Engineer: What surface of the target does the binder cover?

Analyst: A mostly helical patch of a UPF0033 domain-containing protein from Ostreibacterium oceani, where hydrophobic side chains lie among charged ones. Every structure and binding outcome here is computed, and none is measured.

Engineer: The target sequence is MPHAAETQTEPHCEPLCDGQATPFADETITEIVDARGLICPLPVLKTRLALSTMQSGQCVQVMATDATSQDDMPVFAELTGHTLRKKTTLHENGQAVFVYLFEAK

The starting nanobody is QVQLQESGGGLVQAGGSLRLSCAASGTPISSYNWGWYRQAPGKQREWVAGILRGGLAEYADFVKGRFTISRDNAKNTVFLQMNSLKPEDTAVYYCNRLTGSGRESPGPWGKGTQVTVSS

Computed backbone of the complex, before any changes:
């Protein structure tokens, strides 16, 4: 039994990605920024870089493990005008992974 | 619990410069994101500039290119360098924490520092 495809603990909890497993199922995601294991300021800086190359309305999914990202990402969105559309928390091997969906302004 | 003391204001001619300081006590400034606000007589307090703890800074359009926000964690102080000042910049300037609510800050507010720009 593939535990990612069959586990329904919550739709946004399963991190396995074989084309179907995503915490933001109804969203079109143009880019994924993997910032897991990185500490402040890198998750926000990588998010800014990704958004700077995107057209208005395009979305990026960002994954981070640094807990300070939970405070900083909303402020980043407000300061830059990008939209933080959704956020959720997954668990991978007992570690919290904070997942953010930004829409470029 | 948190106390904020703004300083560095004064009277300056148009085109001049001032550097404002916001000394915080009761909290390390490294624990938060920070902003500068201003309030002219009869107007609501408005956001001027913000800085994330990681160093990313943004500015209101009316000061972009003229003002620079910065901080020194060792001095527990946030700064606003104000260049090319205009009479329209005349206001009391305040610092406070940013929380993602834009114009709203949890307070408490300091007394502010008066900036008066003469033509």
């Amino acid at each position: 039994m593939p535990h990612a495809a069959e586990t329904q603990t919550e739709p946004h909890c399963e991190p396995l990605c074989d084309g179907q497993a995503t915490p933001f199922a109804d969203e079109t995601i143009t880019e994924i920024v993997d910032a897991r294991g990185l500490i402040c300021p890198l998750p926000v800086l990588k998010t800014r870089l990704a958004l700077s190359t995107m057209q208005s309305g395009q979305c990026v999914q960002v994954m981070a493990t640094d807990a300070t990202s939970q405070d900083d990402m909303p402020v980043f969105a407000e300061l830059t005008g990008h939209t933080l559309r959704k956020k959720t928390t997954l668990h991978e091997n007992g570690q919290a992974v904070f997942v953010y969906l930004f829409e470029a302004k | 619990q948190v106390q904020l003391q703004e300083s560095g204001g004064g009277l300056v001619q148009a085109g001049g410069s001032l550097r404002l300081s916001c000394a915080a006590s009761g909290t390390p400034i490294s624990s938060y994101n920070w902003g500068w606000y201003r309030q002219a007589p009869g107007k609501q307090r408005e956001w001027v500039a913000g800085i994330l703890r990681g160093g990313l800074a943004e500015y209101a359009d009316f000061v972009k290119g003229r003002f620079t926000i910065s901080r020194d964690n060792a001095k527990n102080t946030v700064f606003l360098q104000m260049n090319s000042l205009k009479p329209e910049d005349t206001a009391v300037y305040y610092c406070n924490r940013l929380t993602g609510s834009g114009r709203e800050s949890p307070g408490p507010w300091g007394k502010g520092t008066q900036v008066t720009v003469s033509s």

Numbering runs sequentially along each chain, with no antibody scheme. The first round makes E104P in the binder's CDR3, where Glu104 has no steady target contact. What happens?

Analyst: Predicted affinity decreases sharply, and no reliable binding mode emerges. Contacts don't explain this; proline may restrict the loop unfavorably in this particular sequence.

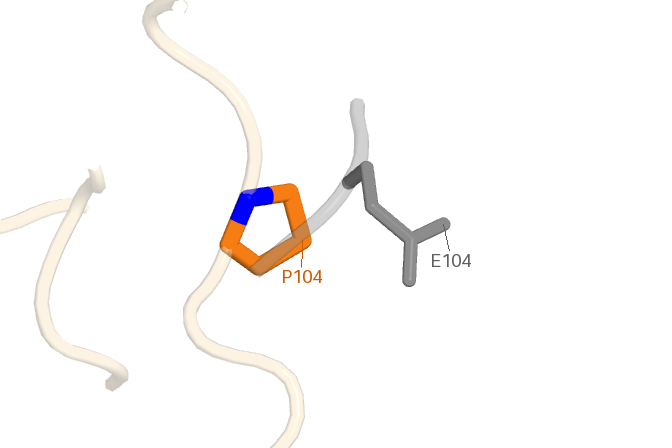
E104P, with no target residue close enough to draw; close-ups show old side chains gray, new ones orange and target residues blue. Each close-up shows one of several predicted models, with close polar atoms joined by dashes; the description keeps to bonds found in a majority of the models.

Engineer: What about R53K/L56Y/E58Q/L98V? In CDR2, Arg53 forms salt bridges with target Asp71 and Asp72, Leu56 lies against Arg48 and Phe76, and Glu58 pairs with Arg48. CDR3's Leu98 touches target Val75 and Leu79.

Analyst: This is expected to be a much weaker binder, with no dependable placement. Glutamine cannot keep the salt bridge to Arg48, but any of the four substitutions could contribute.

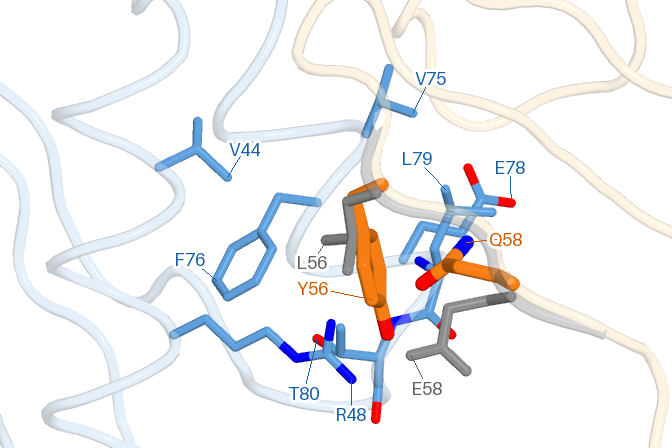
L56Y and E58Q near target Arg48, Phe76 and Leu79.

Engineer: And R53N/L56A/E58L/L98I, replacing those same residues?

Analyst: Predicted affinity is lower, and the complex is uncertain. Removing both charges that pair with the target is a plausible cause, though nothing isolates it.

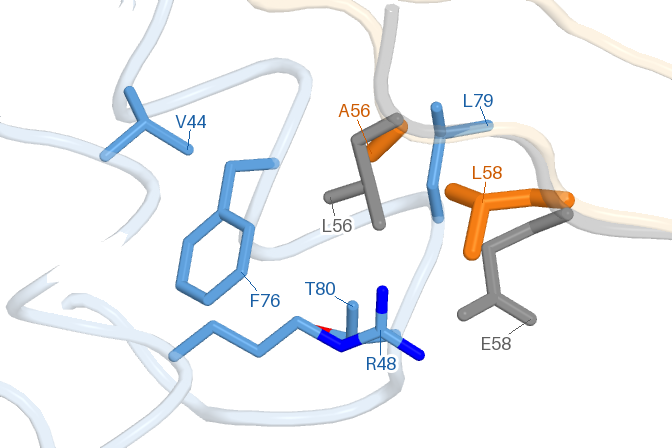
E58L and L56A near target Arg48, Phe76 and Thr80.

Engineer: Next is L52I/R53E/T99L/S101Y. Besides Arg53, it replaces Leu52, which rests on target Val75, Phe76 and Leu79, and Thr99 and Ser101, which graze Val75 and Glu78 respectively.

Analyst: Predicted affinity decreases greatly, with no convincing arrangement. Glutamate facing two target aspartates would be repelled, which may be part of the reason.

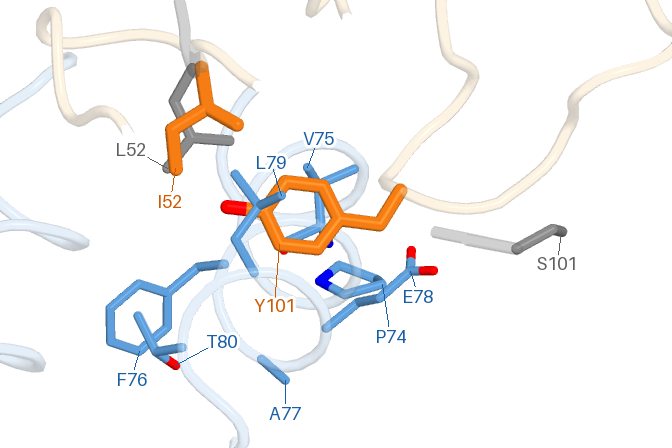
L52I and S101Y near target Val75, Phe76, Glu78 and Leu79.

Engineer: N33D/R53I/L98I/G102R revisits Arg53 and Leu98. CDR1's Asn33 hydrogen-bonds to target Asp72 and touches Val75, while Gly102's backbone bonds to target Glu78. How does it fare?

Analyst: Predicted affinity is far lower, and the binder finds no clear position. Adding an acid and removing a base beside the target's aspartates probably hurts. The starting design still leads.

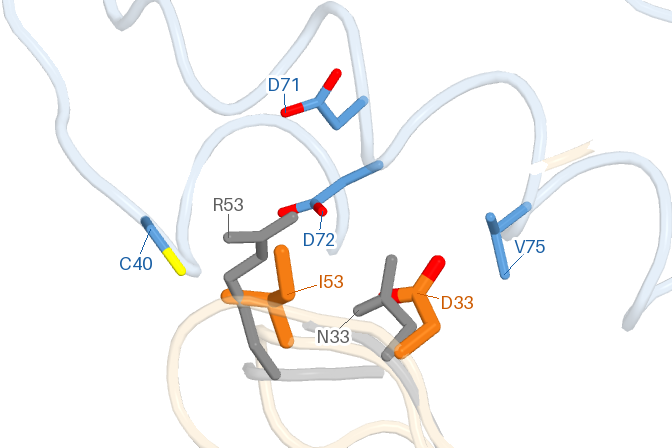
R53I and N33D near target Cys40, Asp71, Asp72 and Val75.

Engineer: What about Y32N/N33H/G100S/S101N? Asn33 bonds to target Asp72, Tyr32 has no steady contact, and Gly100 and Ser101 only brush the helix carrying Glu78.

Analyst: Predicted affinity increases, making this the best design so far. His33 hydrogen-bonds to target Asp71 and lies against Asp72 and Val75. Asn32 and Asn101 make no steady contact, Ser100 stays peripheral, and Gly102 loses its bond. Histidine's polar ring may suit this partly acidic, partly hydrophobic spot, but the credit belongs to the set.

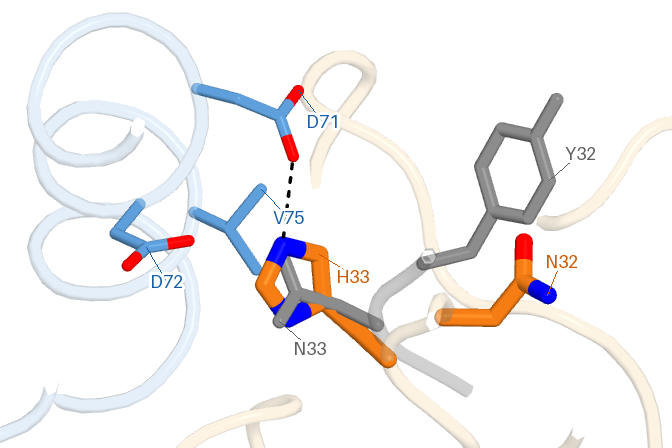
N33H and Y32N near target Asp71, Asp72 and Val75.

Engineer: On that design comes I29V/L56I/S100T/R103P. Ile29 has no steady contact, Leu56 meets target Arg48 and Phe76, Ser100 skims the helix, and Arg103 hydrogen-bonds to the backbone of target Glu78 and Leu79.

Analyst: A much weaker binder is expected, with no trustworthy placement. Proline cannot donate those hydrogen bonds and may reshape CDR3, although the other substitutions could matter too.

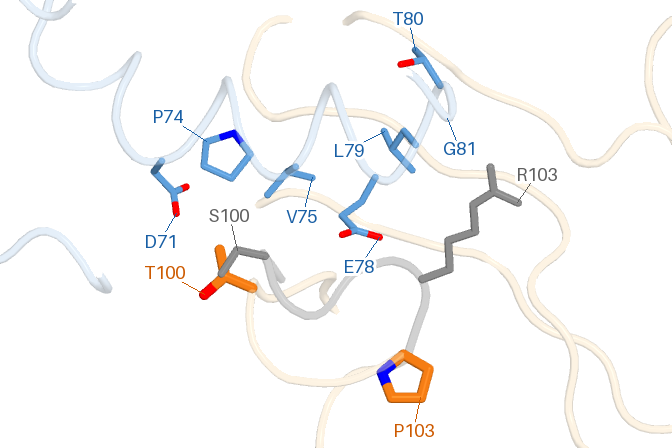
S100T and R103P near target Pro74, Val75, Glu78 and Leu79.

Engineer: And G50E/L52I/L98F/R103P? Gly50 just reaches target Leu79, both leucines contact Val75 and Leu79, and Arg103 makes those backbone bonds.

Analyst: Predicted affinity again decreases steeply, leaving the complex unresolved. Added charge and bulk around Leu79 may disrupt the hydrophobic packing, on top of losing the arginine.

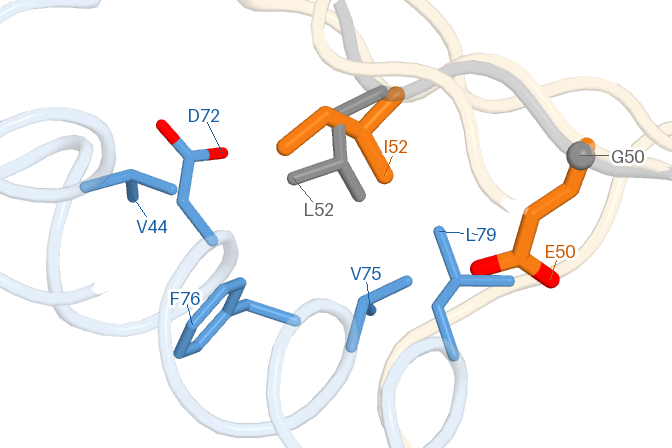
L52I and G50E near target Val75, Phe76 and Leu79.

Engineer: G54V changes a CDR2 glycine that lightly touches target Cys40 and Pro41. What follows?

Analyst: Predicted affinity is much lower, with no reliable fit. The loop may need glycine's backbone freedom, or there may be little room for a side chain.

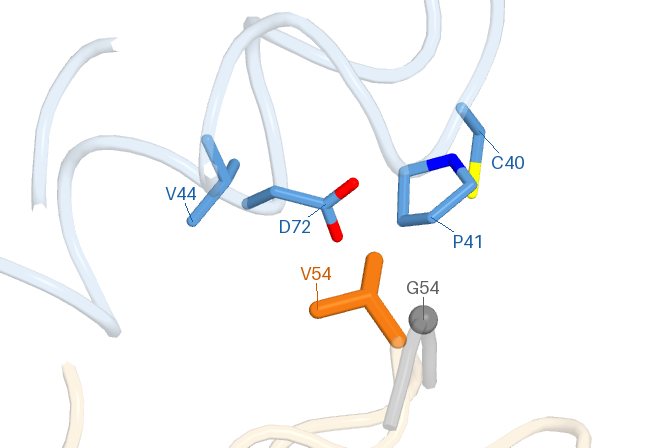
G54V near target Cys40, Pro41, Val44 and Asp72.

Engineer: H33W/T99I/S100Y/R103Y replaces His33, bonded to target Asp71, Arg103, bonded to the target backbone, and Thr99 and Ser100, both glancing off Val75.

Analyst: This is expected to be a far weaker binder, and its position is uncertain. Three large aromatics may crowd the interface and displace polar contacts.

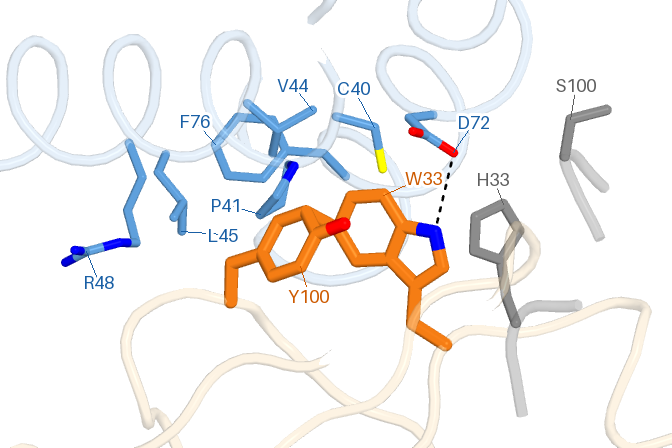
H33W and S100Y, with target residues including Arg48, Asp72 and Phe76.

Engineer: What about R53N alone? Arg53 pairs with target Asp71 and Asp72.

Analyst: Predicted affinity decreases markedly, and no credible complex forms. Here the substitution is isolated: asparagine is short and neutral, which suggests that the acidic pair favors arginine's reach and charge.

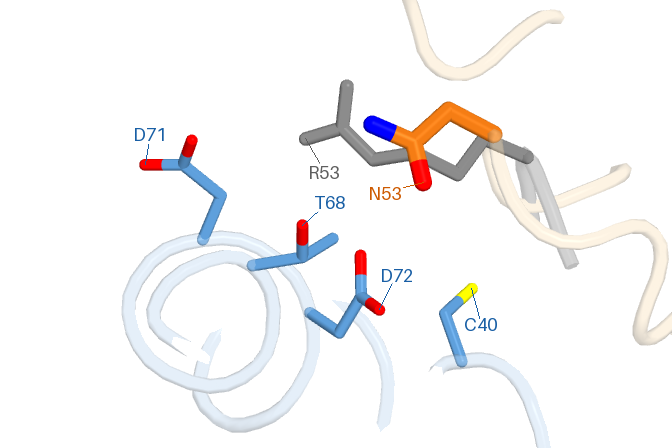
R53N near target Cys40, Thr68, Asp71 and Asp72.

Engineer: And L56H, where the leucine sits against target Arg48 and Phe76?

Analyst: Predicted affinity is much higher, and this becomes the best design so far. His56 keeps Arg48 and trades Phe76 for target Val44 and Leu45. Elsewhere, His33 now touches Asp71 and bonds to its backbone, Leu52 exchanges Leu79 for Asp72, and Arg53 loses its salt bridge to Asp72. The compact, flat ring probably fits this helix better and lets the binder settle differently.

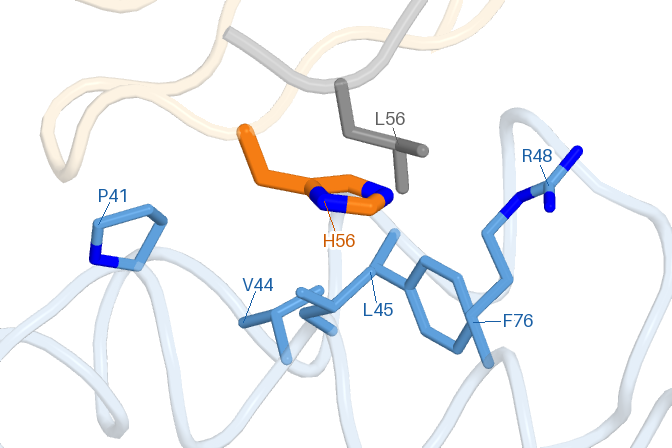
L56H near target Val44, Leu45, Arg48 and Phe76.

Engineer: With His56 in place, what does E58H do? Glu58 forms a salt bridge with target Arg48 and touches Phe76, Leu79 and Thr80.

Analyst: Predicted affinity decreases heavily, with no dependable binding mode. Like glutamine and leucine earlier, histidine lacks the negative charge, so the pairing with Arg48 seems important.

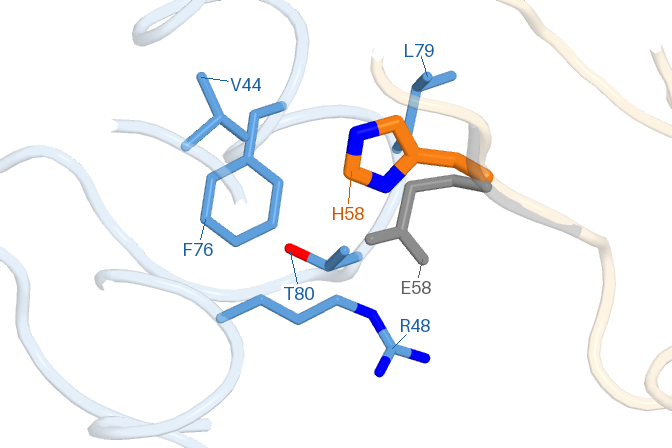
E58H near target Arg48, Phe76, Leu79 and Thr80.

Engineer: How about I29V by itself? Ile29, in CDR1, has no steady target contact.

Analyst: Predicted affinity is essentially unchanged, so Ile29 stays. Val29 makes no steady contact either, which probably explains the tolerance. Arg103 swaps its bond to the target's Leu79 backbone for a salt bridge with Glu78, without evident benefit.

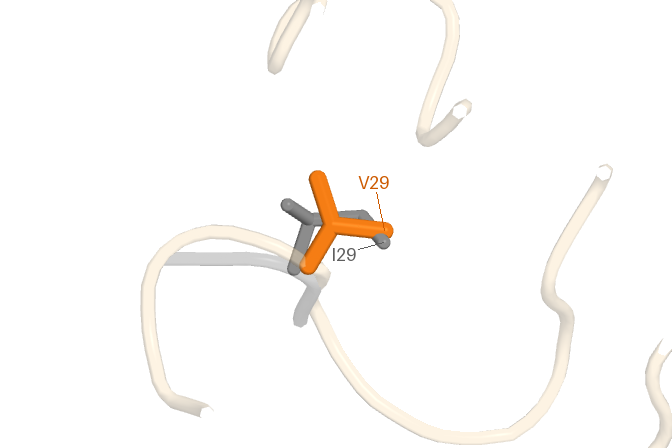
I29V, with no target residue close enough to draw.

Engineer: S100K/R103K/E104P/P106D is all in CDR3. Ser100 grazes target Val75 and Glu78, Arg103 touches Leu79 and bonds to its backbone, and Glu104 and Pro106 lack steady contacts.

Analyst: This is expected to be a stronger binder, and all four substitutions carry forward. Lys103 lies against target Glu78 and forms a salt bridge with it. Lys100 only brushes Pro74 and Val75, Pro104 and Asp106 make no steady contact, and Glu58 leaves Leu79. The new salt bridge may help, but a similar one brought no gain last round. Proline at 104, costly alone in the starting design, is accommodated here, so its effect apparently depends on the surrounding sequence.

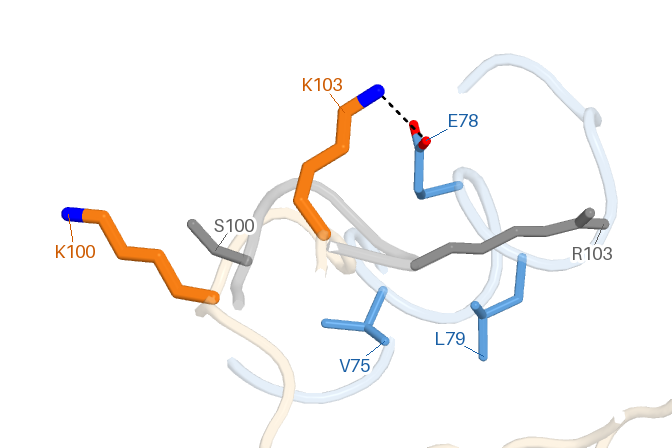
R103K and S100K near target Val75, Glu78 and Leu79.

Engineer: What about L52I/G54A/L98V/G102R? Leu52 now contacts target Asp72, Val75 and Phe76, and Gly54's backbone bonds to Asp72. Leu98 rests on Leu79, and Gly102 skims that helix.

Analyst: Predicted affinity is far lower, with no clear placement. Alanine may disturb position 54 as valine seemed to, and branching near the backbone may spoil the packing at 52 and 98. These effects cannot be separated.

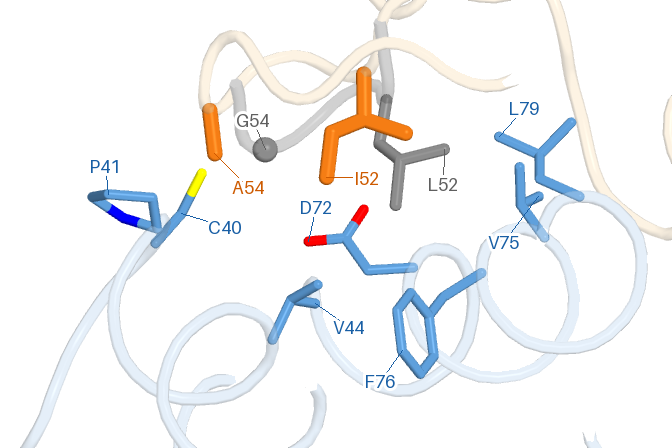
L52I and G54A near target Cys40, Asp72, Val75 and Phe76.

Engineer: Which design is best overall?

Analyst: The one carrying Y32N/N33H/L56H/G100K/S101N/R103K/E104P/P106D relative to the start. Its predicted affinity is much higher, and its interface is modelled with confidence.

Its sequence is QVQLQESGGGLVQAGGSLRLSCAASGTPISSNHWGWYRQAPGKQREWVAGILRGGHAEYADFVKGRFTISRDNAKNTVFLQMNSLKPEDTAVYYCNRLTKNGKPSDGPWGKGTQVTVSS

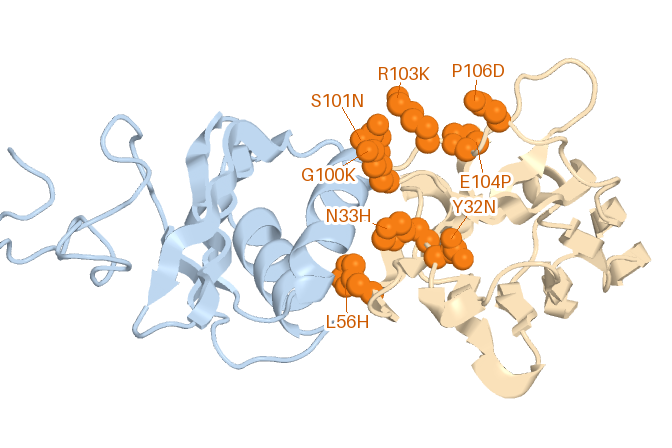
The final complex, with the target pale blue, the binder pale orange and side chains that differ from the start as orange spheres.

Engineer: So what does this target want from a binder?

Analyst: The predictions favor hydrophobic packing flanked by matched charges. Binder Leu52 covers target Val75 and Phe76, while Leu98 and framework Trp47 meet Leu79. Around them, binder Arg53 pairs with target Asp71, Glu58 with Arg48, and Lys103 with Glu78. Histidine at 56, against target Val44, Leu45 and Arg48, is the clearest single gain. His33 and Lys103 arrived in groups, so their individual value is less certain.

The predictions also favor keeping glycine at 54 and disfavor removing the charge at 53 or 58. Replacing Leu52 or Leu98, putting proline at 103 and loading the loops with large aromatics also look best avoided, though those were only tried alongside other substitutions.